# Shaping a minibinder for a cyanobacterial small metal-binding protein

The target is a small metal-binding protein from Cyanobacteriota.

Target sequence: MSQEQQQRAKEAQEHAQESHKHGKMVEEMGQFLQQHAESSDDEQRGKLIEARGKSIQAHAKASLAHGKAAEDYGKSPQQSIESTEEHIKATEEHVKAAAEHVQATKEQLEKSKEILAKSKQHIDQLNIHPD

Starting binder sequence: MEELLKAIEEFSEALEKAKKIVEKASKSKGKADKVSDDDIDYLEDKLEEIIEAAGDLSEEIEGLIETAKQLIEALKEFNYAAEEKNKLIDELNN

Predicted starting complex, target first:
Amino acid sequence: MSQEQQQRAKEAQEHAQESHKHGKMVEEMGQFLQQHAESSDDEQRGKLIEARGKSIQAHAKASLAHGKAAEDYGKSPQQSIESTEEHIKATEEHVKAAAEHVQATKEQLEKSKEILAKSKQHIDQLNIHPD
Amino acid sequence: MEELLKAIEEFSEALEKAKKIVEKASKSKGKADKVSDDDIDYLEDKLEEIIEAAGDLSEEIEGLIETAKQLIEALKEFNYAAEEKNKLIDELNN
């Protein structure tokens, strides 16, 4: 029972570490978009995505800390409730990290849709030429 | 190109349902609903339609395809976290 709690808390920490890596990737994507922005709107989109990447990392770090606390409490059967409470906090922070990741990728997808729609419009205009 | 844009729009529409579930869960103190396996499977199917519709354009939209893959992975991580939270709440109350 307490050994199972410790193992589950270790798994939560591994997921938190993976979430942190995803947050770093999102942050770097935001920086890349700013460096290659061709408009003020694209620059602001990049800044938002960078901020979401930092938020993902912050929530992932909080999840990792709670996962570690859950593991430590799980070493003692007398602290089994505290272990569970910390593990819940770890999952809450992980949910928040995942939500920010979903929002960041949705925003990137909307930009990609805009680009493709403009490309289709340009192609349609070329089909007006010549007889 | 019309097939590609249609596939992307269908993916985006299916995503809105999942996004609402994720947003609600991030604000909830209690148990969190999961994105259903059927909804995840549907998103994966639509991603495959995007890849097929892209054809020769796959390199030009590689960033979009990778972003969609990361989104599906983020939804699966959300489901893991939500499921663990719900189990732990049950364990604490029992």

Every structure and outcome here reflects how a prediction model sees the interface, and none is a laboratory measurement.

## The middle of the interface

The first mutant carries T67V, in the binder's third helix, and it comes out far ahead in the prediction. Threonine and valine both rest against target T105 and Q108. They are nearly the same shape, but valine has a methyl group where threonine has a hydroxyl, so the likely benefit is that a polar group no longer has to be buried. This mutant becomes the working design.

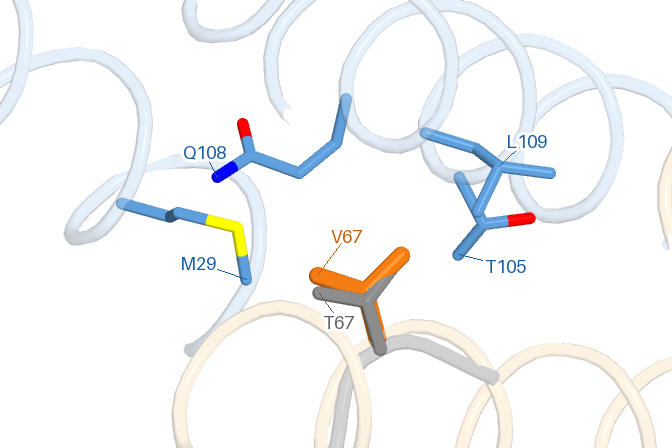
T67V beside target M29, T105, Q108 and L109, with the old side chain in gray, the new one in orange and target residues in blue. In every panel, a dashed line is a polar contact in that particular model; a bond that most other predictions lack is treated as absent in the text.

Next is F11Y, in binder helix 1, which comes out ahead of the working design. Either ring lies against target L109. Elsewhere, binder V67 reaches target M29 and binder F78 reaches target A98, while binder E77 and Y80 lose contacts with target H94. The added hydroxyl may subtly change how the helices settle, though the contacts offer no clear explanation. Y11 is kept alongside V67.

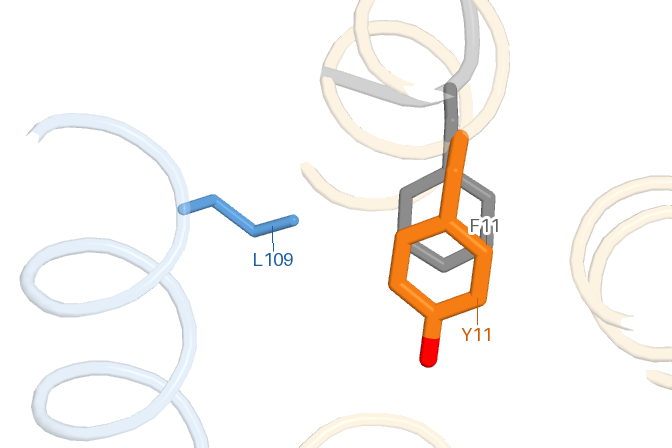
F11Y next to target L109.

## Along the target's charged residues

K85L, toward the end of binder helix 3, lands far behind in the prediction. The lysine lies against target T91 and E92 and forms a salt bridge, a pairing of opposite charges, with the latter. With leucine there, the model cannot place the binder reliably. The charge pair probably helps position this end of the helix, and K85 stays.

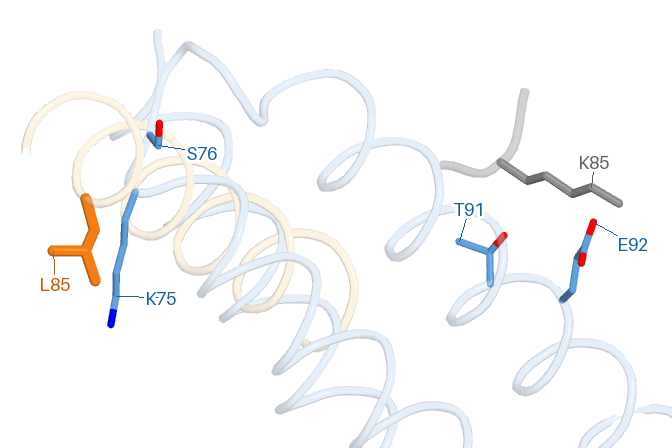
K85L overlaid on the earlier design's pose, with target K75, S76, T91 and E92.

Combining E9D and V22D in helix 1 with E73A in helix 3 puts the binder behind. Binder E9 had a salt bridge to target K113, binder V22 sat against target A98, A99 and V102, and binder E73 grazed target H22. None of the replacements holds a contact, although binder S12 picks up a hydrogen bond to target K113. Aspartate may be too short at position 9 and too polar at 22, but the effects cannot be separated, and all are dropped.

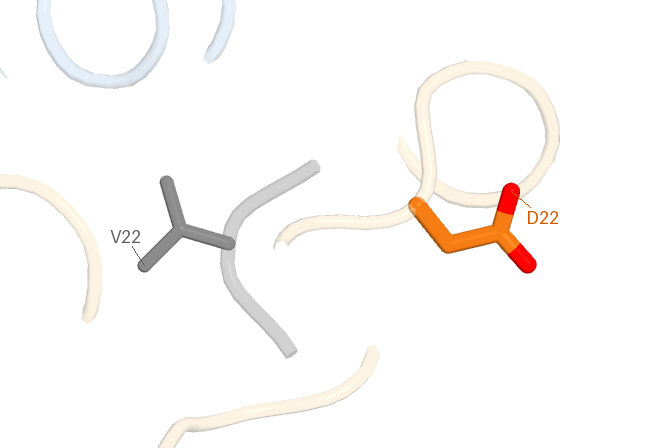
V22D, with the old binder superimposed on the new pose.

With E2W, at the start of helix 1, the binder also comes out behind. The glutamate lies along target K120 and pairs with its charge, whereas tryptophan finds no lasting partner. Binder E16 also loses its packing against target K106. A large ring seems a poor trade for a salt bridge here, so E2 remains.

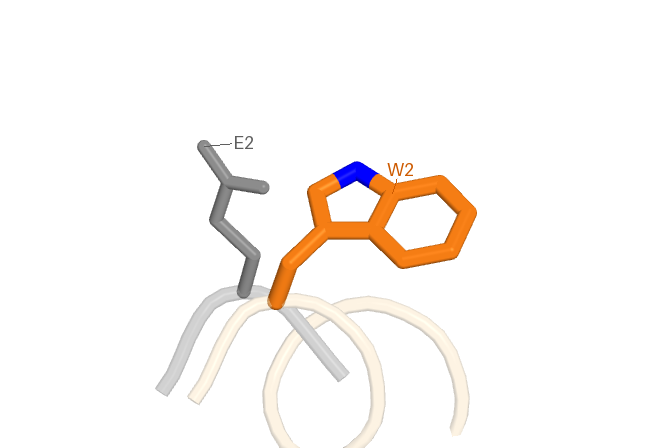
E2W, with the old binder laid over the new pose.

The next mutant joins E16Y in helix 1 to Y80F and E91I in helix 3, and it falls far behind. In the working design, binder E16 and E91 pair with target K106 and R8 respectively, and binder Y80 leans on target H15. The mutant adopts a different pose in which none of the new side chains keeps hold of the target. Losing widely spaced salt bridges could explain the shift, but no single substitution can be blamed, and none is kept.

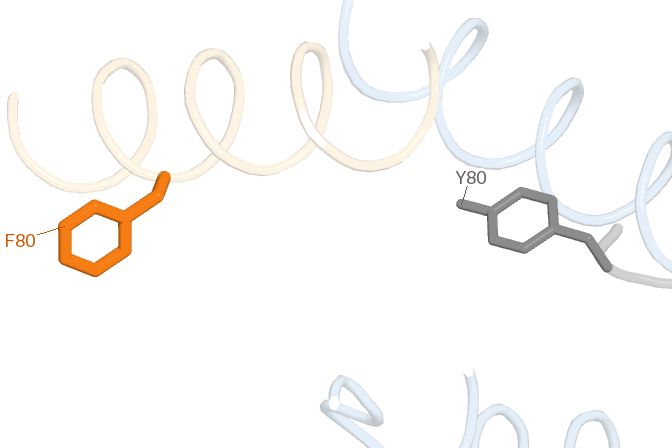
Y80F, with the old binder aligned to the new pose.

Y80L, alone in helix 3, comes out far behind in the prediction. Where the tyrosine ring rests on target H15, leucine only brushes it. Packing is also lost farther away, between binder E2, E16 and V67 and target K120, K106 and M29 respectively. A flat ring probably covers the histidine in a way that a branched side chain cannot, and the working design keeps Y80.

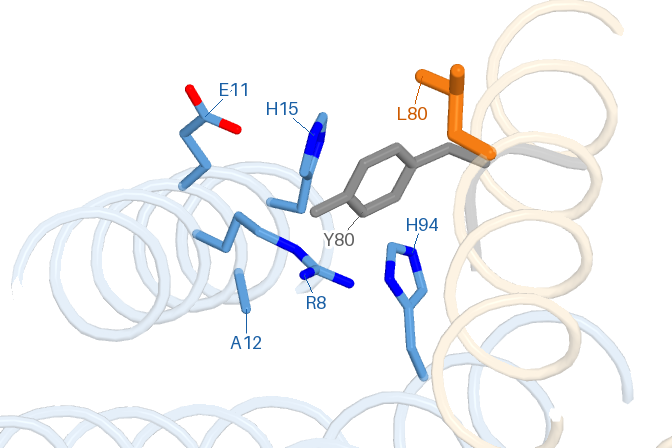
Y80L among target R8, E11, A12, H15 and H94.

Together, E9I and Y11R in helix 1 and K85D in helix 3 leave the binder far behind. Isoleucine gives up the salt bridge to target K113, and arginine scarcely reaches target L109, where tyrosine had been seated. Binder D85 makes a hydrogen bond to target T91, but it also puts a negative charge beside target E92, turning an attraction into a likely repulsion. Any of these could contribute, and the set is discarded.

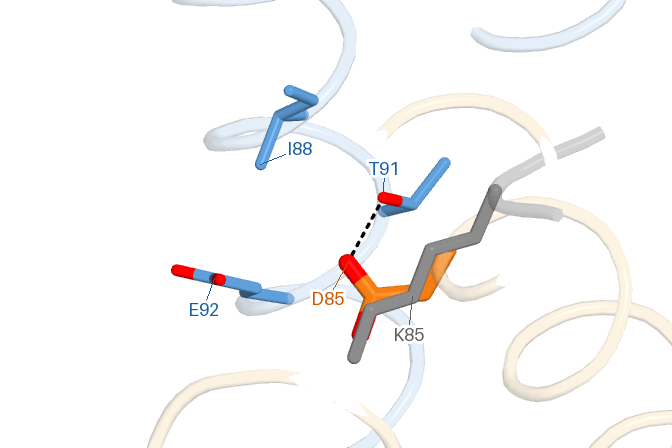
K85D with target I88, T91 and E92.

For E23Y, in binder helix 1, the prediction is far behind the working design. The glutamate makes only glancing contact with target Q103, yet with tyrosine the model finds no convincing arrangement of the complex. So faint a contact does not explain so large a loss. E23 is retained.

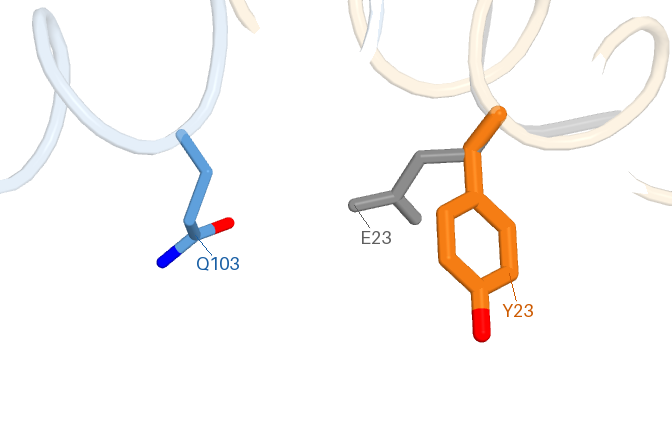
E23Y near target Q103.

L88N, near the end of binder helix 3, comes out far behind. Leucine nestles among target T84, H87 and I88. Asparagine keeps those neighbors and even adds hydrogen bonds to target R8 and H87, while binder Q70 and F78 slip away from target M25 and A98. L88 stays. An amide must shed water to enter an interface, and the new hydrogen bonds may not repay that cost or replace leucine's nonpolar surface.

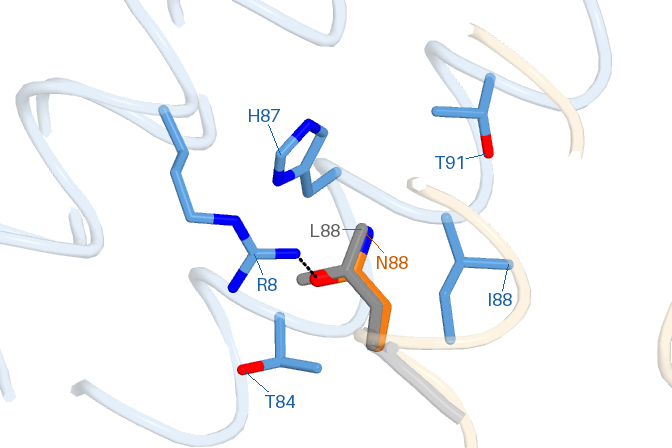
L88N surrounded by target R8, T84, H87, I88 and T91.

A mutant with E59K, E84K and E91V, all in helix 3, ends up far behind in the prediction. Binder E59 has no regular partner, but binder E84 and E91 both form salt bridges with target R8, and E84 also lies against target H87 and T91. After the substitutions, the binder's placement becomes uncertain. Removing both acids while putting a lysine near the arginine is a plausible cause, though it is not isolated here. The glutamates remain.

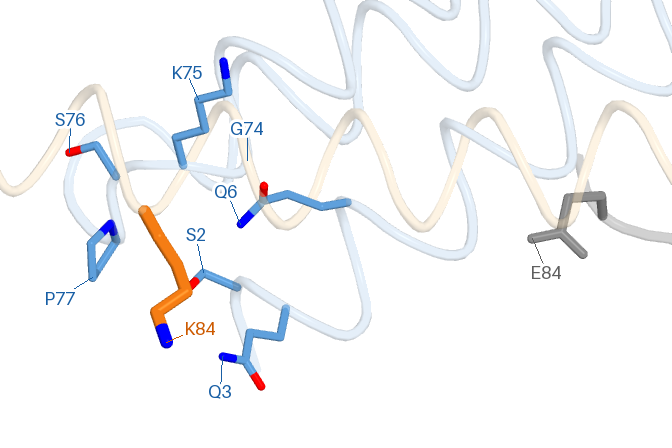
E84K overlaid on the earlier design's pose, with target S2, Q3, Q6 and G74 through P77.

## The methionine flank and the tip of helix 3

G63L, L71G and L92K, all in helix 3, together bring the binder out ahead. Glycine at 63 hardly reached target M29 and Q108, whereas leucine settles against the methionine. Binder L92 had rested on target T84 and E85, and the lysine now forms a salt bridge with that glutamate. Meanwhile, L71G surrenders packing against target V102 and T105, leaving only a light touch on T105, and binder L15 gains contact with both.

The new nonpolar contact and charge pair both make chemical sense, but the credit belongs to the group, and G71 could be either a help or a tolerated cost. All three substitutions enter the working design.

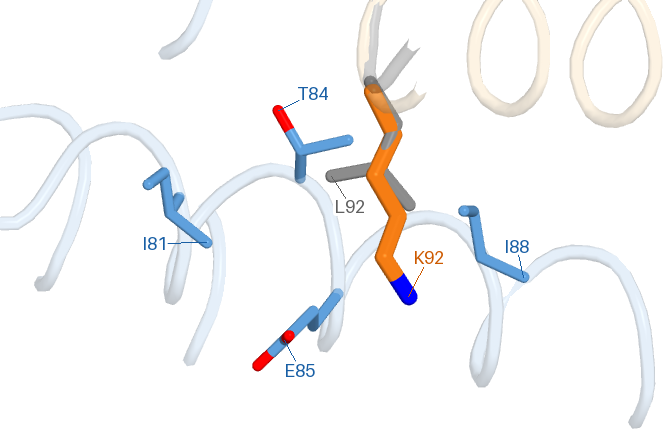
L92K with target I81, T84, E85 and I88.

Adding S26F in helix 1 with Q70L and Y80H in helix 3 sets the binder behind this new working design. The pose changes, and each position finds different partners. Position 26 moves from the fringe of target V95, K96 and A99 to target K89, and position 70 moves from target M25 to H15. Position 80 leaves target E11, H15 and H94 to hydrogen-bond with target R8. It is unclear which substitution drives the move, and none is carried forward.

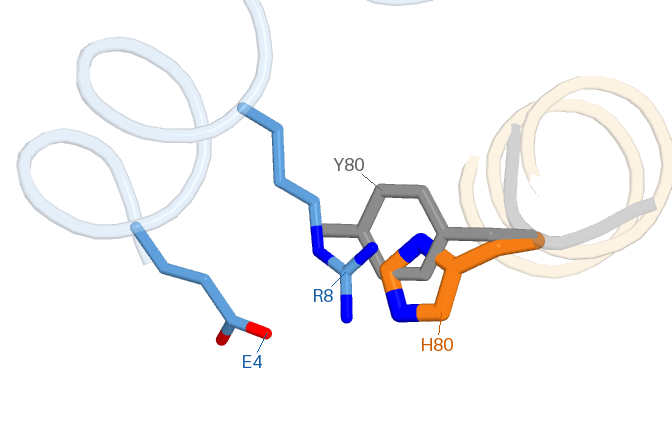
Y80H with target E4 and R8, the old binder superimposed on the new pose.

The helix 3 combination of L64F, E66M and K92R comes out about level. Phenylalanine sits more fully against target L109 and S112 than leucine did, while position 66 trades a faint contact with target M25 for one with M29. Arginine preserves the salt bridge to target E85 and reaches target I88. However, binder M1 and L4 lose touch with target L116, so gains and losses may cancel. The working design is unchanged.

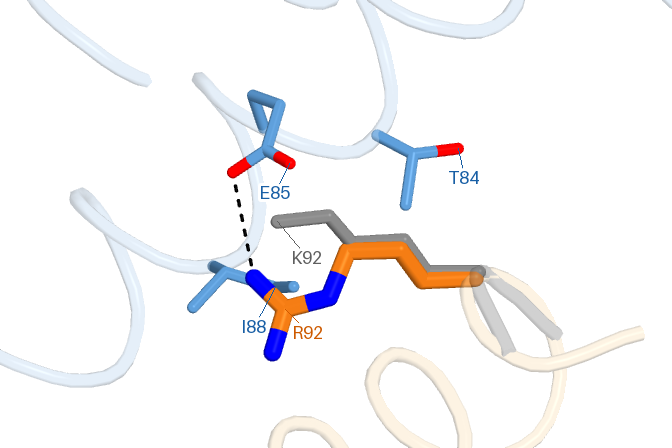
K92R beside target T84, E85 and I88.

## The histidine face and the start of helix 1

With L4I in helix 1 and A74Q and E84I in helix 3, the mutant comes out far behind and is set aside. Beforehand, binder L4 meets target L116, binder A74 fits against target H101, and binder E84 pairs with target R8. Afterward, the model cannot settle on a dependable pose. Glutamine might crowd a space suited to alanine, but this mutant alone cannot show which change matters.

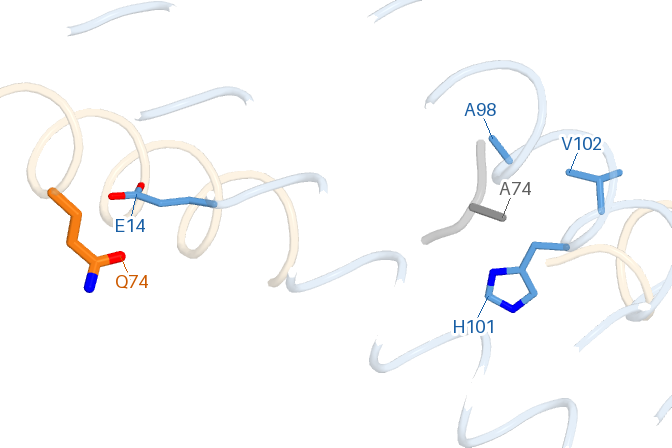
A74Q overlaid on the earlier design's pose, with target E14, A98, H101 and V102.

E84I by itself runs about even with the working design. Isoleucine loses the salt bridge to target R8 but still lies against target H87 and T91. That packing may be enough while binder E91 remains available to the arginine. The previous mutant's large loss therefore seems to need L4I, A74Q or both, possibly acting with E84I. With no gain to keep, E84 stays.

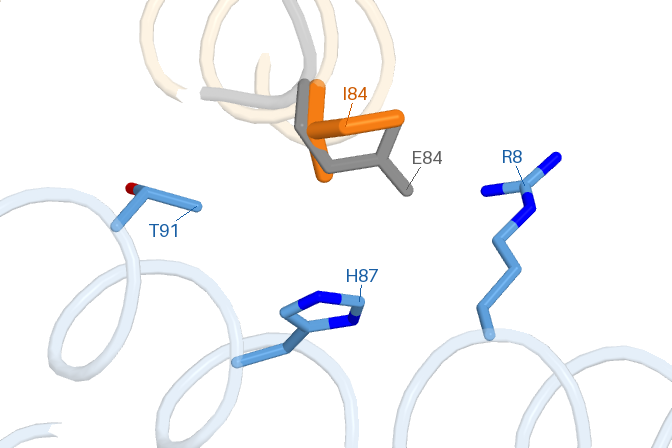
E84I with target R8, H87 and T91.

Y80F, now on its own, also comes out about level in the prediction. Phenylalanine keeps tyrosine's contacts with target E11 and H15, though not the one with H94. The hydroxyl appears dispensable, which casts suspicion on E16Y and E91I in the earlier combination, although the working design has changed since then. Tyrosine is retained.

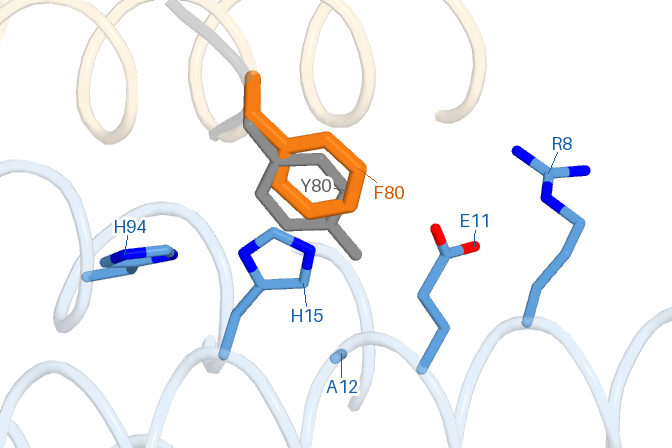
Y80F among target R8, E11, A12, H15 and H94.

At the same position, Y80S drops far behind and is not kept. Serine holds none of the ring's contacts with target E11, H15 and H94, and nearby binder E77 loses its hydrogen bond to target H15. Read alongside the leucine and phenylalanine mutants, this suggests that the site depends on a large aromatic ring, which neither a hydroxyl nor nonpolar bulk alone can replace.

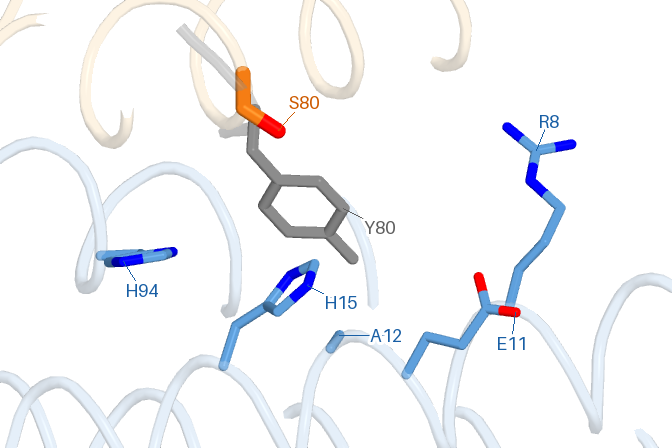
Y80S with target R8, E11, A12, H15 and H94.

L5D, early in binder helix 1, finishes neither ahead nor behind. Leucine lies against target L116, A117 and K120, and aspartate exchanges that packing for a salt bridge with K120. Neighboring binder residues M1, E2 and L4 lose some packing too. The charge pair probably offsets the lost nonpolar contact, and L5 stays in place.

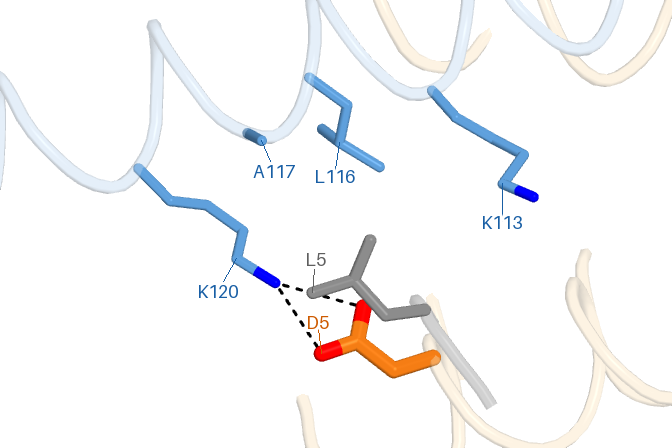
L5D beside target K113, L116, A117 and K120.

## The whole interface

The best design overall carries F11Y, G63L, T67V, L71G and L92K. It comes out far ahead of the starting binder in the prediction, and its interface is modelled with confidence.

Final binder sequence: MEELLKAIEEYSEALEKAKKIVEKASKSKGKADKVSDDDIDYLEDKLEEIIEAAGDLSEEIELLIEVAKQGIEALKEFNYAAEEKNKLIDEKNN

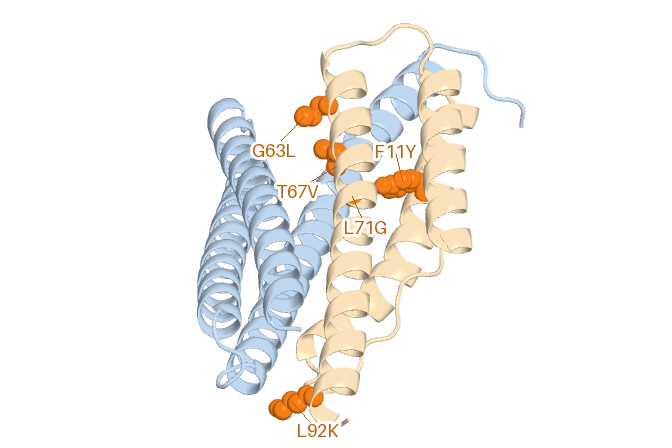
The final complex, with the target in pale blue, the binder in pale orange and the side chains that differ from the start as orange spheres.

Against this target, the predictions favor a largely nonpolar strip along binder helices 1 and 3. The clearest gain is valine at binder position 67, facing target T105, Q108 and L109, and tyrosine is preferred to phenylalanine at binder position 11. Binder position 80 calls for tyrosine or phenylalanine against target H15, and binder position 88 does far better with leucine than with asparagine. Binder L63 against target M29 is favored as part of a group with G71 and K92.

Around that strip, the predictions favor complementary charges. Binder K85 opposite target E92 and binder E2 near target K120 have the most direct support. Binder E9, E16 and E91, facing target K113, K106 and R8, and a positive residue at 92 facing target E85, are supported only by combined substitutions. There is more freedom at binder positions 5 and 84, where either packing or a charge pair can be given up if the other is present.

The changes to avoid, by these predictions, are removing the ring at binder position 80, placing polar side chains at 67 or 88, and replacing E2, E23 or K85 with bulky uncharged residues. Stripping several salt bridges at once also fares poorly, and extra hydrogen bonds are no guarantee of better predicted binding.